User: The target is polyamine-modulated factor 1-binding protein 1-like, from Passeridae, possibly a single domain: MAENMKKIQEARDEVTSLSENITEEIDRIKEAQNHTAQKIKELAASIKKLEEDLKKLRQDAAKWKEESSNEISQQLEALLEETKRELQKMGEQQEMRKAMLEQLVTEITNKVNEQMSWLR
The starting minibinder is: SKLEKISKLQDKSFELNDKIAAQIAEARKSSKAPNPDLKKILAELRELHKLVKELSETNDAIGEVAAS

Predicted complex (target, then binder):
């Protein structure tokens, strides 16, 4: 019957449009993930430069013979080391997140292909 | 939607990345000043650490949504 063929074609068109929208969204998320990973590497490099600046300042801080200067220097080193550790952990998580997102993409793609097959 | 949640958290991550880069630049400027103020630099590093912790929490949230 012509009514059934029209309903099937309309469903196929809707699935196709949804698949294209999902694919575009997935591509944006993957690009954002790559951009985030690059930004974290850039932040880690900038932290290293800050560490070098602070090392030079600590060498000059030998002029500051007060105990409070040593305490502040220890606090600076502790904060910097913790910050570096957090950035390194996030960098390692970016690689694992890439794998999780690739798995999610595969699952969504398979589900869409399965739904398109069922519409036949 | 899961993908929409991930996208919103990624936007927050972009904002935090920009704030962290600016905070690093401010701390570097303070470290190179002719008469460096160690208390000011310590405060700037505390703010930097706070922002990095917020980014870490945002990244953890993305991972949780992706795994769910």
């Amino acid at each position: 019957m012509a009514e059934n063929m029209k309903k099937i074609q309309e469903a196929r068109d809707e699935v196709t449009s949804l698949s294209e929208n999902i694919t575009e969204e997935i591509d944006r998320i993957k690009e954002a993930q790559n951009h985030t990973a690059q930004k974290i590497k850039e932040l880690a490099a900038s932290i290293k430069k800050l560490e070098e600046d602070l090392k030079k300042l600590r060498q000059d801080a030998a002029k500051w013979k007060e105990e409070s200067s040593n305490e502040i220097s220890q606090q600076l080193e502790a904060l910097l080391e913790e910050t570096k550790r957090e950035l390194q952990k996030m960098g390692e998580q970016q690689e694992m997140r890439k794998a999780m997102l690739e798995q999610l993409v595969t699952e969504i793609t398979n589900k869409v292909n399965e739904q398109m097959s069922w519409l036949r | 939607s899961k993908l929409e949640k991930i996208s919103k958290l990624q936007d927050k991550s972009f904002e935090l990345n920009d704030k962290i880069a600016a905070q690093i630049a401010e701390a570097r400027k303070s470290s190179k000043a002719p008469n460096p103020d160690l208390k000011k630099i310590l405060a700037e590093l505390r703010e930097l650490h706070k922002l990095v912790k917020e980014l870490s929490e945002t990244n953890d949230a993305i991972g949780e949504v992706a795994a769910s």
Where does it sit?

Expert: Its two helices lie along a helical face of the target. Binder helix 1 follows target residues E25 to D53, while helix 2 runs from target W64 past L76, L79 and M90 to R97. All structures and binding effects here are computed by a model, not measured.

User: What does I6M do to the binder?

Expert: It comes out behind in the prediction. Binder I6 rests against target I29, and with methionine the model finds no reliable placement. A branched, less flexible side chain may fit better here.

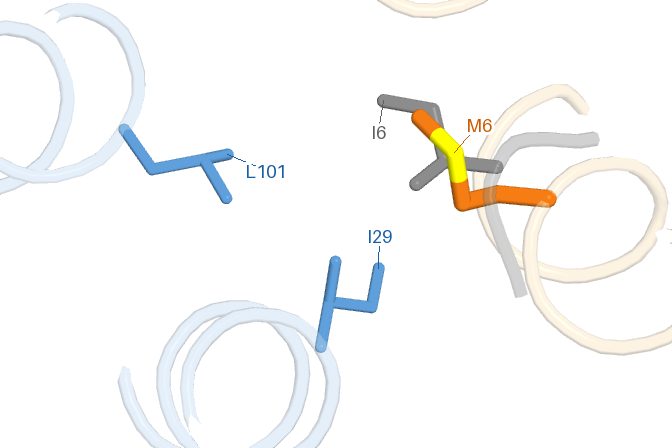
I6M near target I29 and L101, with the old side chain gray, the new one orange and target residues blue. Here and below, any dashes link polar atoms that lie close in one sampled model; a bond that most other predictions lack is treated as absent in the text.

User: And L3E/A27V?

Expert: Predicted binding is much weaker. In the parent, the best design so far, L3 touches target E25, I29 and I108, and A27 touches target L50. The mutant's pose is uncertain. Charge in a largely hydrophobic patch or crowding at L50 could be responsible.

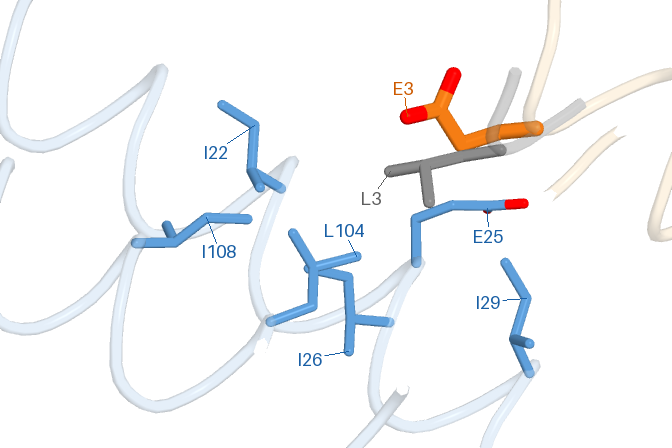
L3E with target E25, I29 and I108.

User: What about R28W/V52I?

Expert: It comes out far behind in the prediction, with no dependable pose. Binder R28 lies along target K49 and L50 and forms a salt bridge with D53, while V52 meets target T83 and L87. Tryptophan cannot make that bridge, and isoleucine adds bulk, but this pair cannot separate the effects.

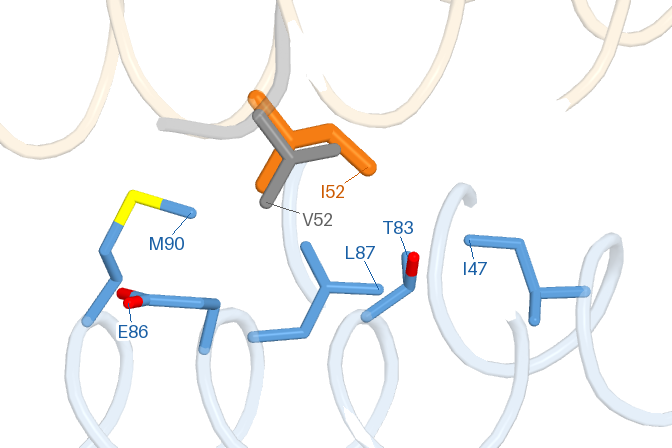
V52I with target T83 and L87.

User: How does R28L/N59L fare?

Expert: Predicted binding is weaker. L28 keeps target K49 and L50 but loses the D53 bridge, although binder S31 and K32 now engage D53. L59 retains asparagine's M90 contact and backbone hydrogen bond to target R97, and also reaches T36. The lost bridge is a plausible cost, though unproven.

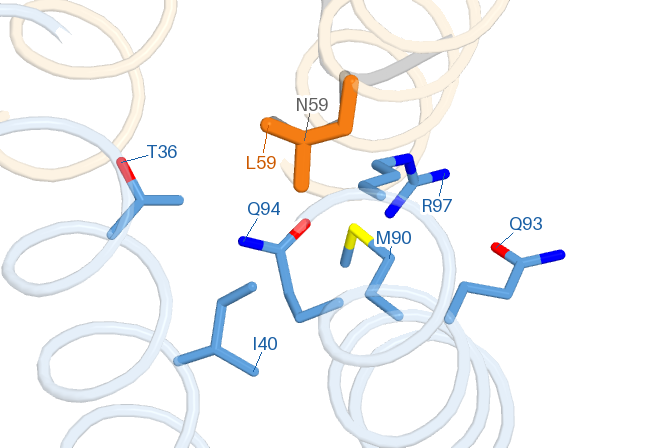
N59L with target T36, M90 and R97.

User: What happens with I24Y?

Expert: The mutant falls far behind in the prediction. Binder I24 nestles against target S46 and I47, whereas the tyrosine version cannot be placed confidently. The ring is probably too large for that space.

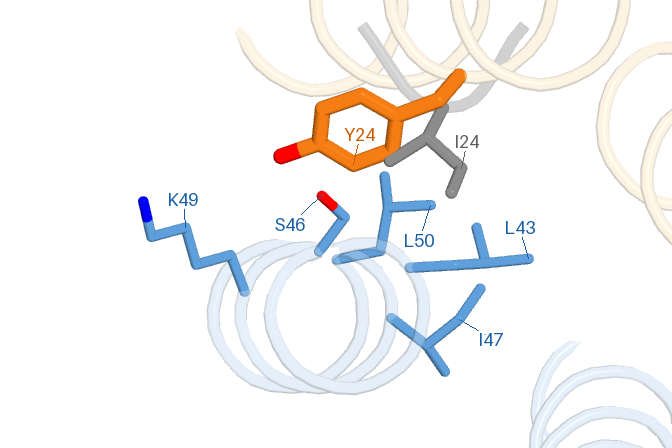
I24Y with target S46 and I47.

User: And L3A?

Expert: It gives weaker predicted binding. Alanine still touches target E25 but no longer reaches I29 or I108, suggesting that leucine's hydrophobic reach matters.

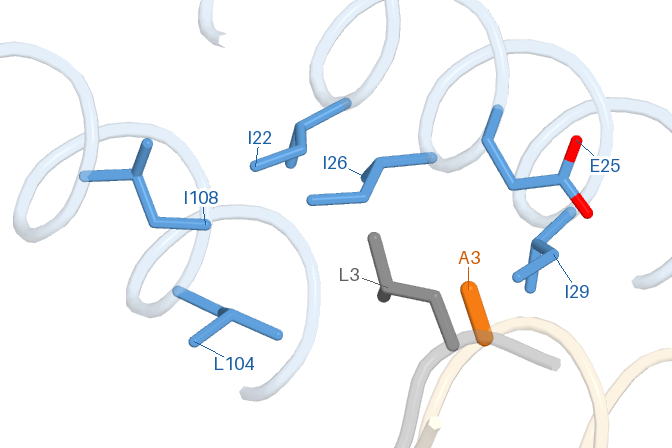
L3A with target E25, I29 and I108.

User: What does R28W do alone?

Expert: Predicted binding is much weaker, and the pose is unresolved. This substitution therefore suffices for a large loss without V52I. A rigid ring seems a poor replacement for a flexible chain that lies along target L50 and offers a positive charge to D53.

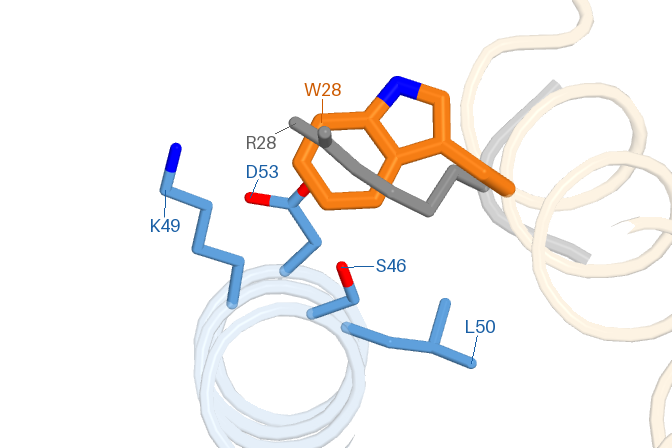
R28W with target K49, L50 and D53.

User: How about I24S/R46H?

Expert: That comes out far behind in the prediction, without a trustworthy pose. Serine offers little to replace I24's contact with target I47. Histidine may be too short for R46's hydrogen bond to target Q75 and its contact with L79. Either could account for the loss.

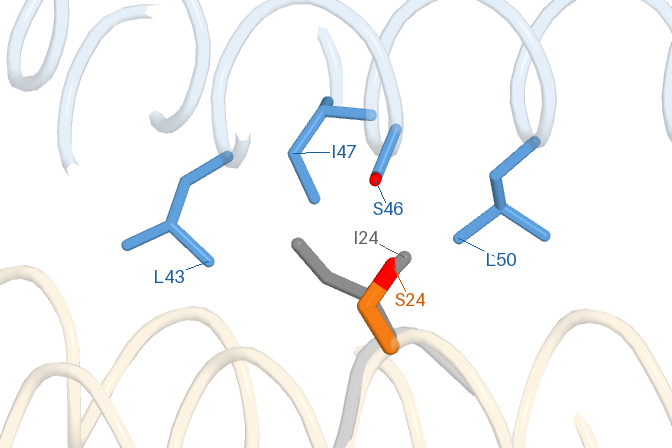
I24S with target S46 and I47.

User: And I41K/L55V?

Expert: Predicted binding is weaker. I41 only grazes target L54, L57 and L76, whereas K41 meets W64; position 55 keeps target M90. The pose shifts, with binder L3 leaving target E25 and I29, and binder Q10 losing its hydrogen bond to the I29 backbone. Which substitution drives the shift is unclear.

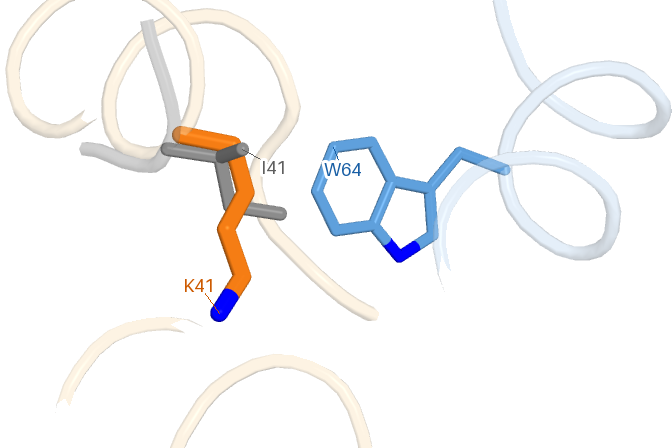
I41K near target W64, with the old binder laid onto the new pose.

User: What does N17E do?

Expert: It comes out ahead in the prediction and becomes the parent. N17 touches target K39; glutamate keeps that contact and adds a hydrogen bond to T36. Its extra length and negative charge plausibly suit this spot beside a lysine. Elsewhere, binder D60 gains a salt bridge with target R97, while binder S56 loses its hydrogen bond to E86.

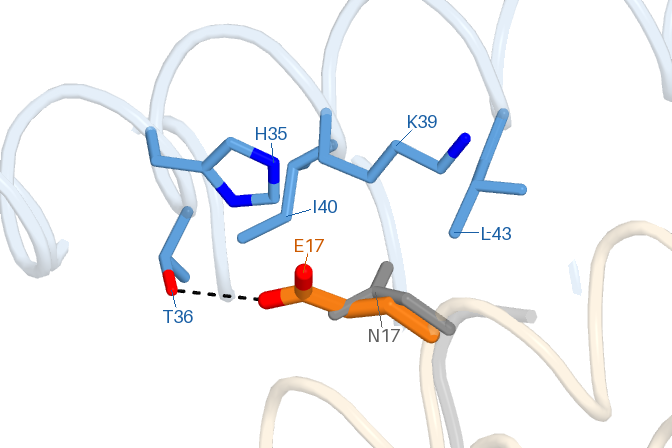
N17E with target T36 and K39.

User: What about E4A/V52F on that parent?

Expert: Predicted binding is weaker. E4 only brushes target E25, and alanine makes no steady contact. F52 adds target I47 and M90 to valine's T83 and L87, but binder L48 loses T83 and the bridge from binder D60 to R97 disappears. The ring may disturb its neighbours, though its effect is not isolated.

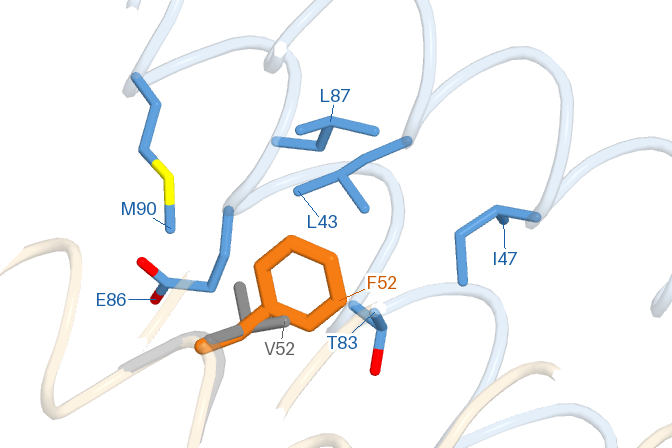
V52F with target I47, T83, L87 and M90.

User: And L55V alone?

Expert: It comes out behind in the prediction. Both side chains touch target M90, and binder A66 loses target M100, so the contacts explain little. Valine's shorter reach or lower helix propensity may contribute.

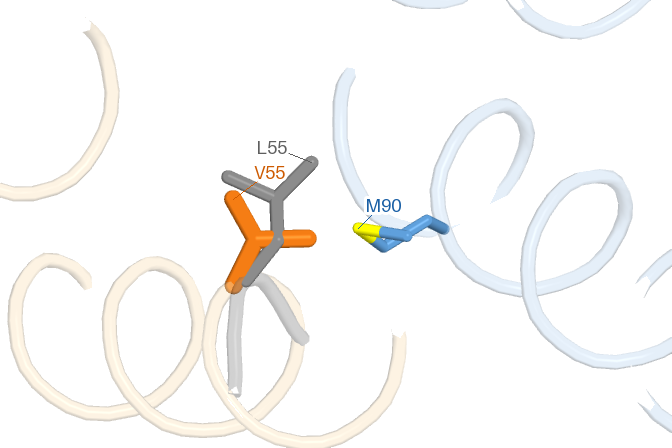
L55V with target M90.

User: How does I20T/N59L do?

Expert: Predicted binding is stronger, and both substitutions carry forward. T20 keeps isoleucine's contact with target L43, which binder I24 now also touches. L59 preserves the backbone hydrogen bond to target R97 and adds T36 and M90. That hydrophobic filling may explain the gain, but N59L also appears in the weaker R28L mutant and is never tested alone.

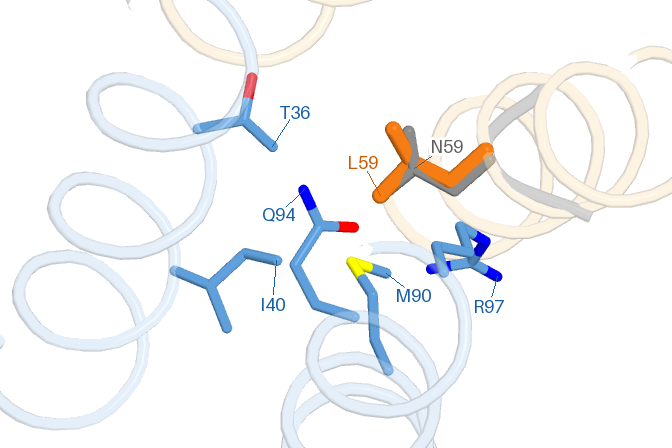
N59L with target T36, M90 and R97.

User: What about L38I/L42K?

Expert: The pair comes out behind in the prediction. Position 38 trades target W64 and S69 for L57 and I72. L42 touches target I72, Q75 and L76, but lysine keeps only L76, and binder R46 loses its hydrogen bond to Q75. A charge may sit poorly in this mostly hydrophobic stretch, though L38I could contribute.

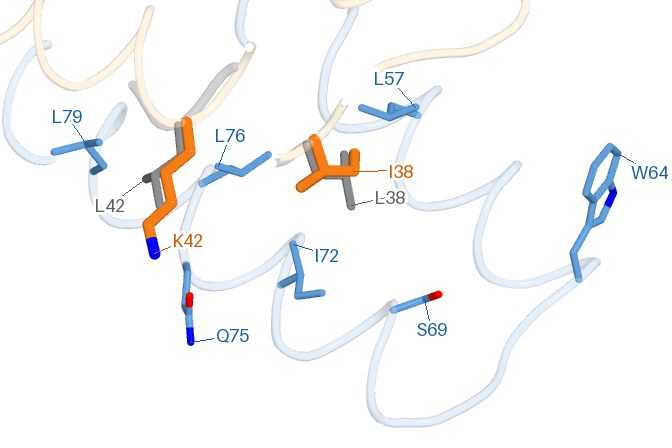
L38I and L42K with target L57, W64, I72, Q75 and L76.

User: And S7R/L38A?

Expert: It comes out ahead in the prediction and becomes the parent. S7 hydrogen-bonds to target R28; arginine instead stretches along target E25, R28 and I29, despite the like charge nearby. A38 keeps target W64 and exchanges S69 for I72. Broader contact at 7 or an easier fit at 38 could be behind the gain.

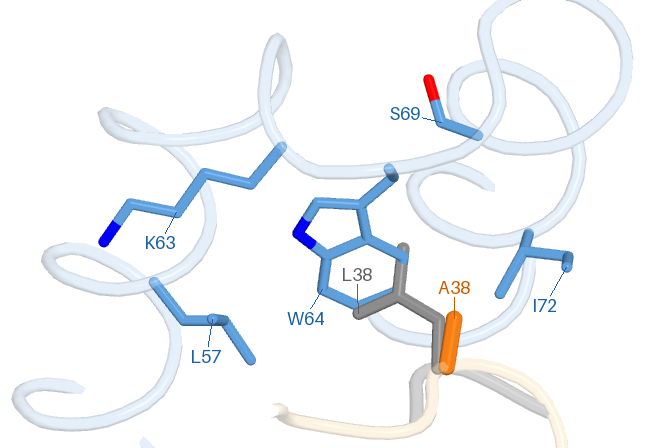
L38A with target W64, S69 and I72.

User: What does L3E/R28M do?

Expert: Predicted binding is weaker, so the parent stays. E3 keeps target I29 and I108 but loses E25, perhaps through repulsion. Binder M28 keeps target K49 and L50 but cannot bridge to D53, which binder K32 takes up. Both substitutions could cost something.

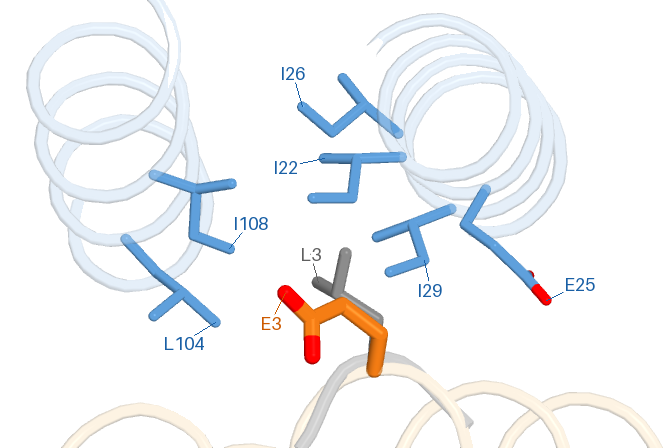
L3E with target E25, I29 and I108.

User: Which design is best overall, and what does this target want?

Expert: The best carries S7R/N17E/I20T/L38A/N59L, with a confidently modelled interface and much stronger predicted binding than the start: SKLEKIRKLQDKSFELEDKTAAQIAEARKSSKAPNPDAKKILAELRELHKLVKELSETLDAIGEVAAS

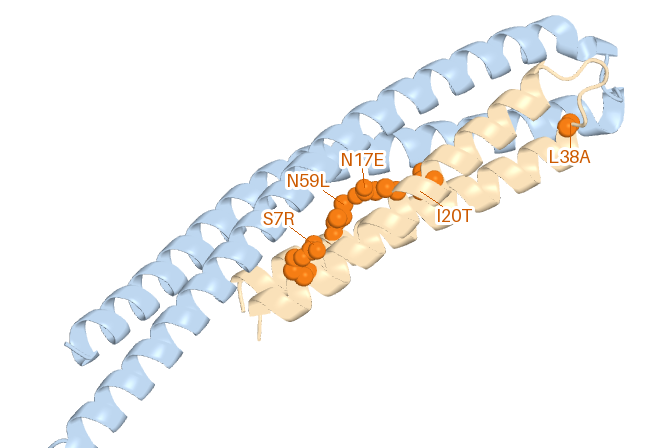
The whole final complex, with the target pale blue, the binder pale orange and side chains that differ from the start as orange spheres.

The predictions favor an aliphatic contact strip with a few well-placed charges. On binder helix 1, that means L3 and I6 against target I29, I24 against I47, E17 beside T36 and K39, and R28 reaching D53. On helix 2, they favor L55 at target M90. Binder L42, R46 and V52 also remain, covering target Q75 to L87, though they are only changed in pairs.

Binder R7, T20, A38 and L59 arrive in favorable pairs, so their individual value is uncertain. The clearest things to avoid are large rings at 24 and 28, shorter side chains at 3 and 55, and methionine at 6. Paired results also caution against charge at 3 or 42 and extra bulk at 52, where touching more of the target does not ensure stronger predicted binding.